Mutating a nanobody against a bacterial Bro-N domain-containing protein

The target was a bacterial Bro-N domain-containing protein: MSELQVFSNAEFGSVRSITVNGEPYFVGKDVAEILGYANTRDALAKHVDEEDRMDGVAIRDSIGREQTPVLINESGLYSLILSSKLPFAKRFKRWVTSEVLPAIERGN

The starting nanobody, numbered sequentially along the chain: QVQLQESGGGLVQPGGSLRLSCAASGSIYNIIVMGWYRQTPGNQRELVATILDDGTTNYADSLKGRFTISRENAENTVYLQMNSLKPEDTAIYYCKYFFRDRSGRLRSYWGQGTQVTVSS

Predicted structure:
Amino acid sequence: MSELQVFSNAEFGSVRSITVNGEPYFVGKDVAEILGYANTRDALAKHVDEEDRMDGVAIRDSIGREQTPVLINESGLYSLILSSKLPFAKRFKRWVTSEVLPAIERGN
Amino acid sequence: QVQLQESGGGLVQPGGSLRLSCAASGSIYNIIVMGWYRQTPGNQRELVATILDDGTTNYADSLKGRFTISRENAENTVYLQMNSLKPEDTAIYYCKYFFRDRSGRLRSYWGQGTQVTVSS
């Protein structure tokens, strides 16, 4: 069974991740909010290729409600980072590559 | 290419049951998520239930206990068993699949919809 993982950083906030079909997916809204996009739904539609997005998978929010947010794979995550003009996007990328992704790989 | 076709809709009295089917044809090789959604006029489609390739199911909260999603892997078919139907369940029901094509790309398609009408 896929389990939700939450990665937190004092500078950026939290990113939720879940493994689906053997691949890590991230809650697209979490990433878009960290990167400062005002309209997260629009940012995902504009900057993330359709083949890097999925929905219909249940994720529990912070108050325990089940939601089915847009999920993005690693490629979609990097697409949002590369589209961002904000200086901290580079620090966020480093956090993801040095801590988040390795932790997912070690946990399986 | 990929075609999804729902069946099993119709007119039913309150308290009745229906079983919807959605069959996929064409080049589907690695189905990841199958789902049922419904839509009333003037509203967005809302999730009813999903089932993942590992068997994990999810249901809209208001529908838990009345509806059951299941799948038949050998025939690329998803089912929705709807029990204890109420007039507010009246809607067009759609299936949606996420799958990988032969090149490994994630794709999704909607079915054409089947009408369910619950009338007293």

All structures and binding outcomes here were predicted by computation, with no affinity measurements behind them.

The first mutant combined F98H and L106P in CDR3, where F98 had rested against target M54 and D55, and L106 against target E51 and M54. It was predicted to bind better than the starting design and became the current lead. H98 stayed on M54, P106 only grazed the target, and binder V33 gained contact with M54. Histidine may suit these acidic surroundings better than phenylalanine, though neither mutation could be credited alone.

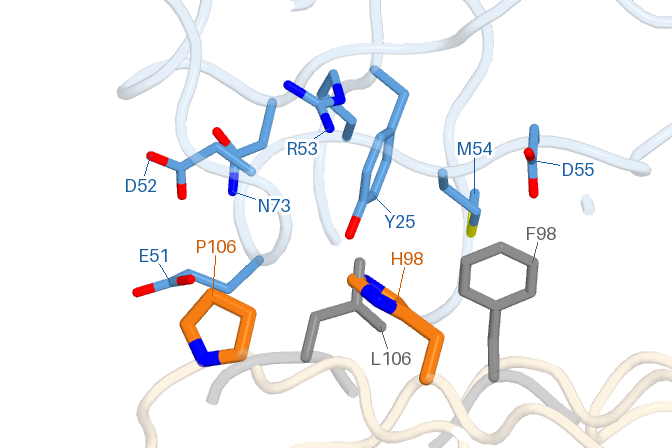
F98H and L106P near target E51, M54 and D55, with old side chains gray, new ones orange and target residues blue. The close-ups each come from a single predicted structure, whose polar contacts are dashed; the text counts only contacts that most of the models share.

Next came N30Y in CDR1 and L52R in CDR2. N30 had hydrogen-bonded to target N21, while L52 lay against target M1 and V57. Predicted binding was essentially unchanged, so the current lead stayed. Y30 leaned on N21 without the bond, and R52 touched target V20 and V57 and hydrogen-bonded to S2. Arginine's aliphatic stem probably stood in for leucine.

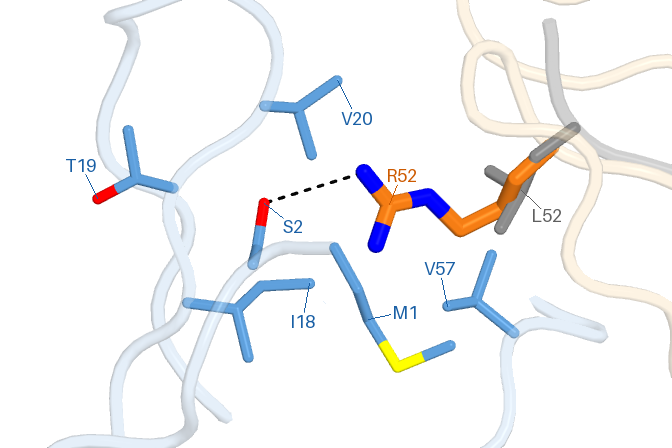
L52R beside target M1, S2, V20 and V57.

D54L and N58R replaced two CDR2 residues that hydrogen-bonded to the target backbone, D54 at M1 and N58 at G56; N58 also touched target A58. This mutant was predicted to bind far worse. It could not be placed reliably on the target, so losing those bonds is only a plausible explanation.

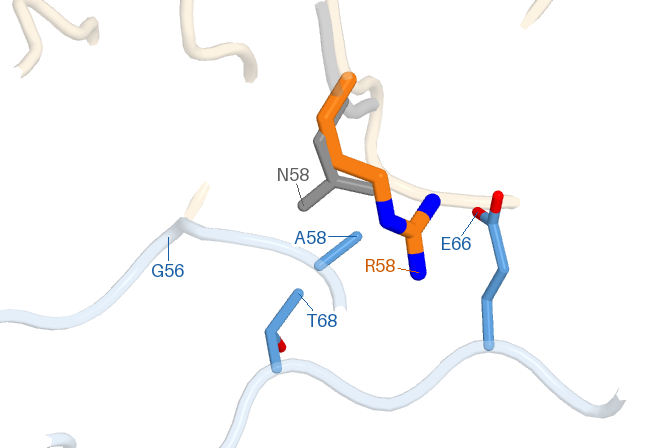
N58R with target G56, A58 and E66.

H98E put a carboxylate where histidine had contacted target M54. Predicted binding was sharply reduced, and no trustworthy bound arrangement emerged. Repulsion from nearby target E51 and D55 was a likely cause.

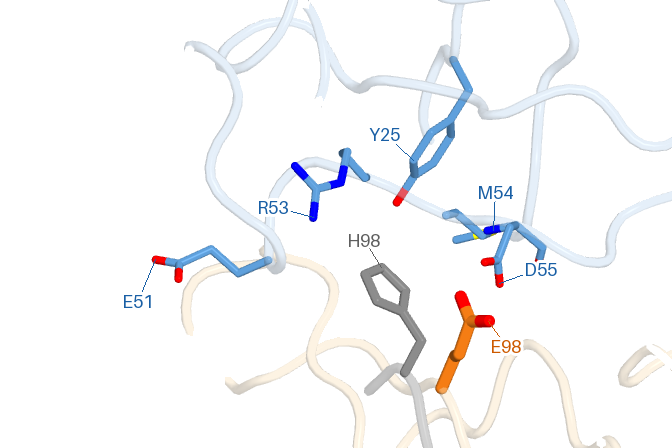
H98E among target E51, M54 and D55.

In CDR2, T50L replaced a threonine that sat against target G56 and hydrogen-bonded to its backbone. The mutation was predicted to impair binding. Leucine still touched G56 but had no hydroxyl to offer, and binder Y37 lost its hydrogen bond to target D55. New contacts elsewhere apparently did not make up for these polar ones.

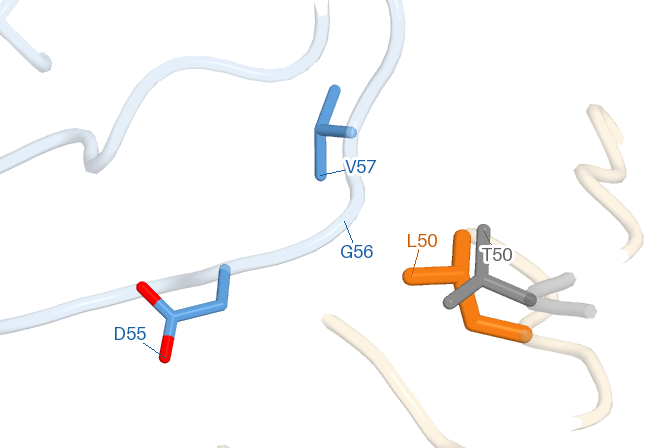
T50L beside target D55, G56 and V57.

N58S shortened the side chain that bonded to target G56 and covered target A58. It scored below the current lead. Serine merely brushed both residues, suggesting it was too short to fill the site.

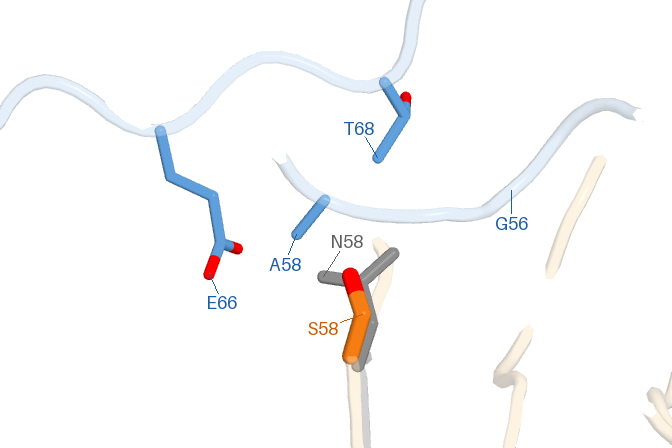
N58S near target G56, A58 and T68.

I32M in CDR1 and D53E in CDR2 changed two residues touching target N21, with D53 also hydrogen-bonding to it. The pair was predicted to bind more weakly. M32 shifted to target V20, E23 and Y25, while E53 kept the contact but lost the bond. Longer side chains may have fitted less well around N21.

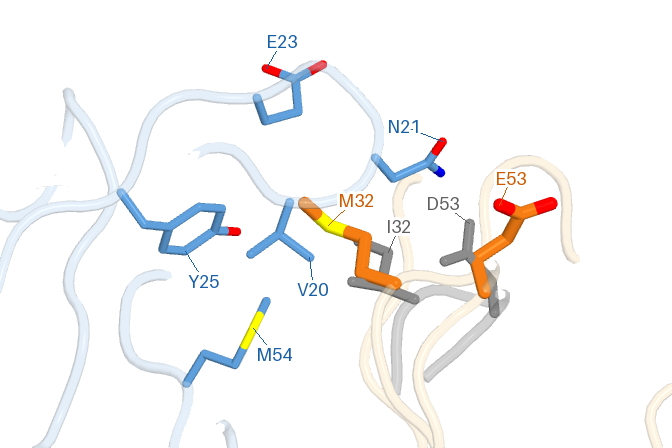
I32M and D53E around target V20, N21, E23 and Y25.

V33L enlarged a CDR1 residue lying against target M54 and V57. It was predicted to improve binding and joined F98H and L106P in the current lead. L33 contacted only M54, and framework K64 gained a salt bridge to target E66. Leucine's extra reach may have given a snugger hydrophobic fit against the methionine.

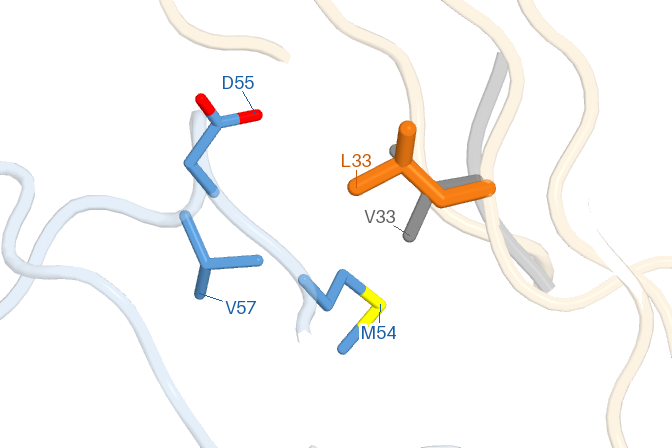
V33L next to target M54 and V57.

D53L swapped the aspartate hydrogen-bonded to target N21 for a nonpolar residue of similar shape. Predicted binding was reduced. L53 touched N21 without bonding, and binder N30 and I32 lost their contacts with it, although the backbone of binder I31 gained a hydrogen bond there. Together with E53, this suggested that both aspartate's polarity and its length mattered.

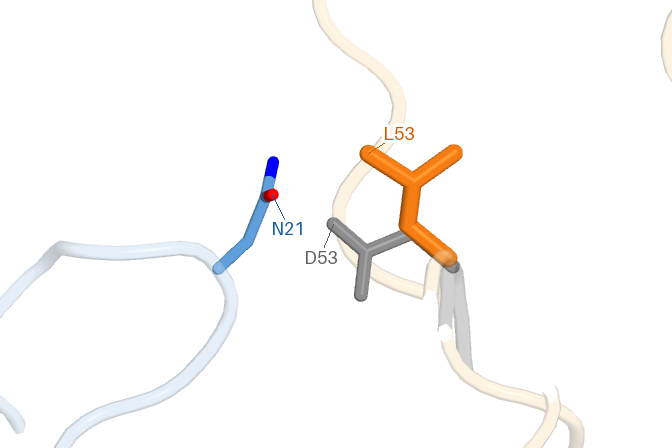
D53L beside target N21.

H98D altered the histidine, which now touched target E51 as well as M54. The mutant was predicted to bind worse. D98 retained only M54, binder K96 switched its salt bridge from target E50 to D55, and the bridge from binder K64 disappeared. As with glutamate, negative charge seemed poorly suited to this acidic patch.

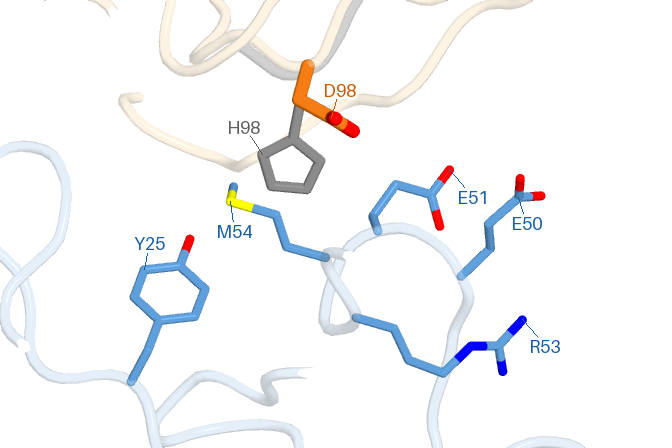
H98D near target E50, E51 and M54.

L52F and P106R enlarged the leucine on target M1 and V57 and the proline on target E51. Together they scored far below the current lead. Yet F52 kept both partners and added target V20, while R106 left E51 for a salt bridge with target E23. These contacts did not explain so large a drop.

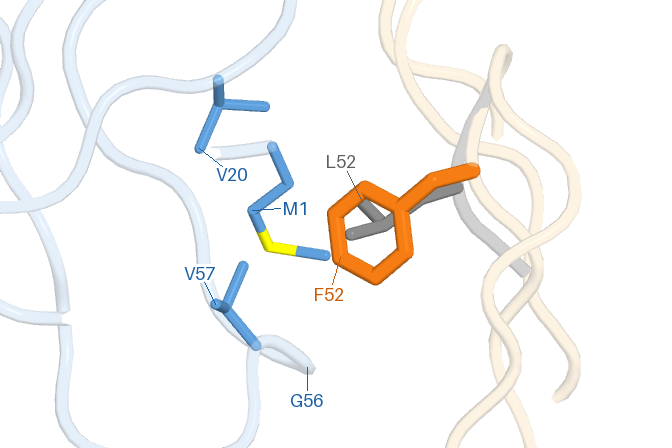
L52F among target M1, V20 and V57.

N58Q lengthened the residue on target G56 and A58, and H98M replaced the ring on target E51 and M54. This mutant was predicted to bind much more weakly. Q58 still touched both partners but hydrogen-bonded to target E66 instead of G56. M98 held only M54, and binder K96 lost its bridge to target E50. Weaker engagement of the glutamates may have contributed, though the mutations were not separated.

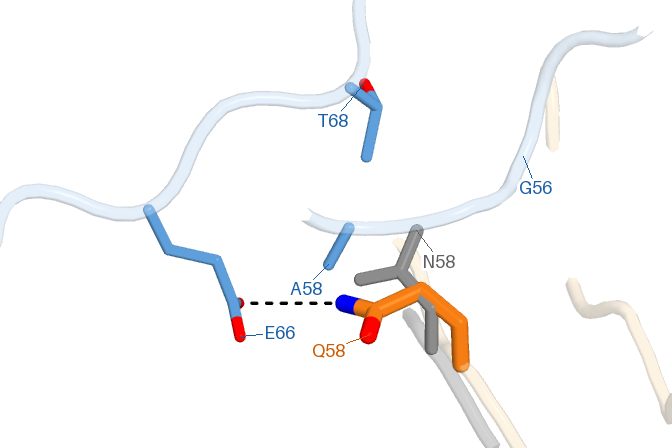
N58Q with target G56, A58 and E66.

N30Y was then tried alone, again replacing the asparagine bonded to target N21. It scored about level with the current lead and was not kept. Y30 touched N21 and hydrogen-bonded to target E23, while binder I32 and R100 each lost an interaction with N21. Gains and losses probably cancelled.

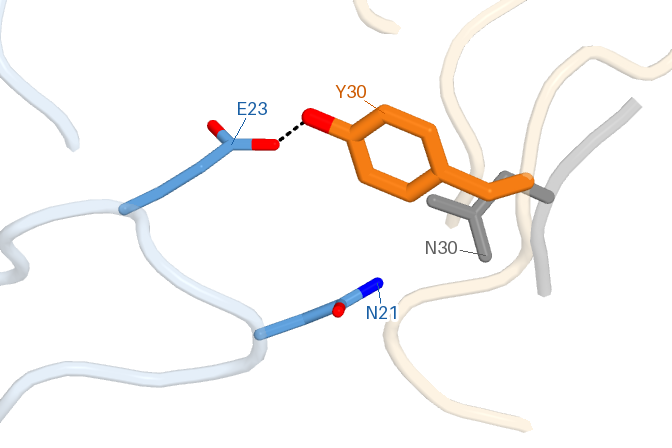
N30Y beside target N21 and E23.

In CDR2, L52I changed the leucine on target M1 and V57, and T56L a threonine that scarcely reached M1. The combination was predicted to impair binding. I52 touched target V20 instead, L56 made no lasting contact, and binder N30 and I32 let go of target N21. Losing V57, which both R52 and F52 had kept, may have been part of the cost.

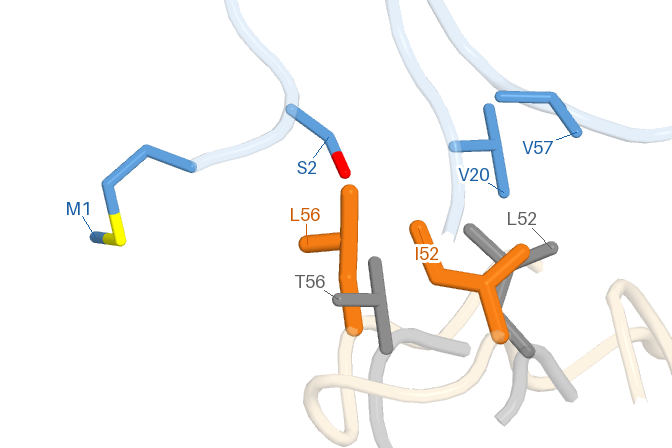
L52I and T56L near target M1, V20 and V57.

I32V trimmed a carbon from the residue touching target N21 and M54. Predicted binding barely moved, and the current lead stood. Valine kept both contacts, so that carbon seemed dispensable. Binder K64 lost its salt bridge at no evident cost.

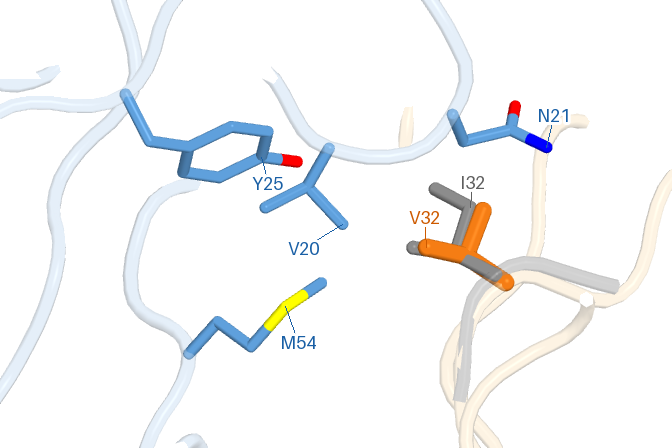
I32V with target N21 and M54.

L33I reshaped the side chain on target M54, while R107G removed a CDR3 side chain only skimming target E51. The mutant was predicted to bind worse. Both positions kept those contacts, but binder L52 lost target V57. Isoleucine, β-branched like the original valine, may have fitted less well, or glycine may have loosened the loop.

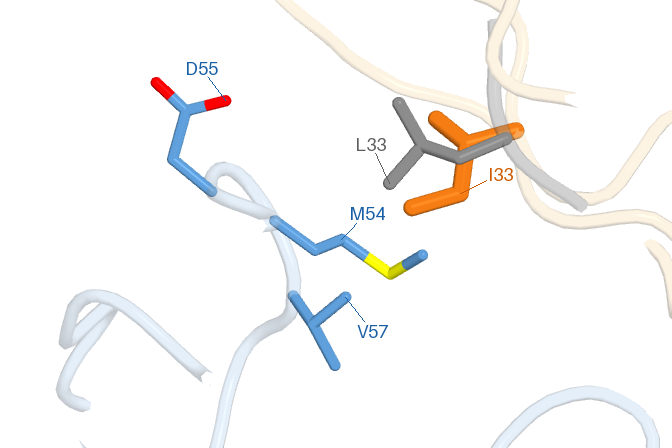
L33I beside target M54 and V57.

N58V replaced the asparagine on target G56 and A58, and S108T a CDR3 serine touching target E51. Predicted binding was about the same, and neither was carried forward. V58 covered both partners without a hydrogen bond, and T108 moved to target E50. Given the serine result, filling the space at position 58 may have mattered more than the bond, unless T108 compensated.

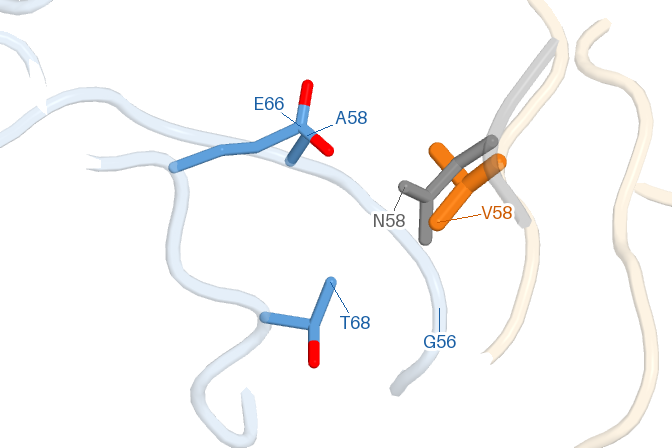
N58V with target G56 and A58.

R100Y replaced a CDR3 arginine that formed a salt bridge with target E23 and hydrogen-bonded to target N21, while P106L restored leucine where proline touched target E51. Predicted binding was greatly reduced. Y100 touched N21 and E23 but bonded only to target Y25, L106 moved to Y25 and target M54, and binder D53 lost N21 altogether. Disrupting the polar network around N21 and E23 was a likely cause, though the proline's removal may have shared in it.

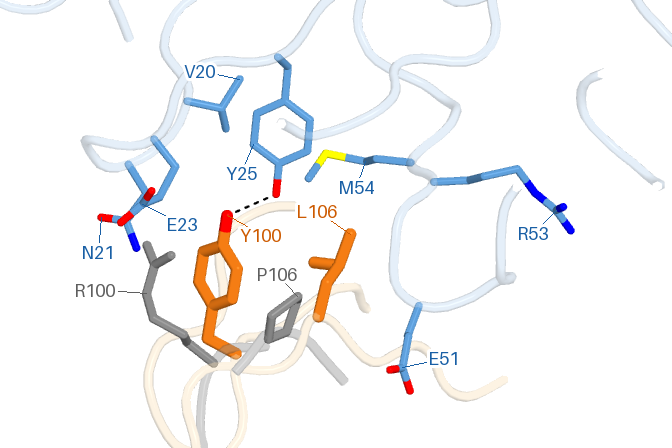
R100Y and P106L near target N21, E23, Y25 and M54.

The best design carried V33L, F98H and L106P. It was predicted to bind far better than the starting nanobody, with moderate confidence in the modelled interface.

Its sequence: QVQLQESGGGLVQPGGSLRLSCAASGSIYNIILMGWYRQTPGNQRELVATILDDGTTNYADSLKGRFTISRENAENTVYLQMNSLKPEDTAIYYCKYHFRDRSGRPRSYWGQGTQVTVSS

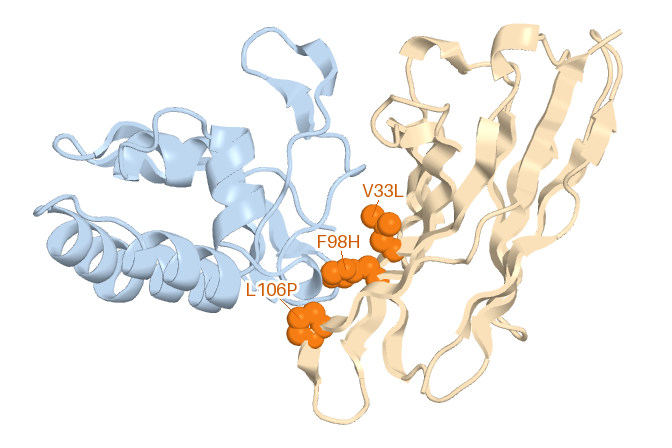
The final complex, with the target pale blue, the binder pale orange and side chains differing from the start as orange spheres.

The predictions favored hydrophobic contact with target M54, from leucine at binder position 33 and isoleucine or valine at 32. Beside the target's acidic E50, E51 and D55, they favored histidine at 98 paired with proline at 106, and disfavored either acid at 98. Around target N21 and E23, the preferred partners were D53 and, less clearly isolated, R100, while position 30 tolerated tyrosine.

Along target G56 to A58, the models favored a small hydrogen-bonding threonine at binder position 50, a side chain at 58 about the size of asparagine or valine, and leucine or possibly arginine at 52. Binder D54, bonded to the target's M1 backbone, was never changed alone and looked safest left in place. The changes to avoid were leucine at 50 or 53 and serine at 58, and an added contact or salt bridge did not by itself promise tighter predicted binding.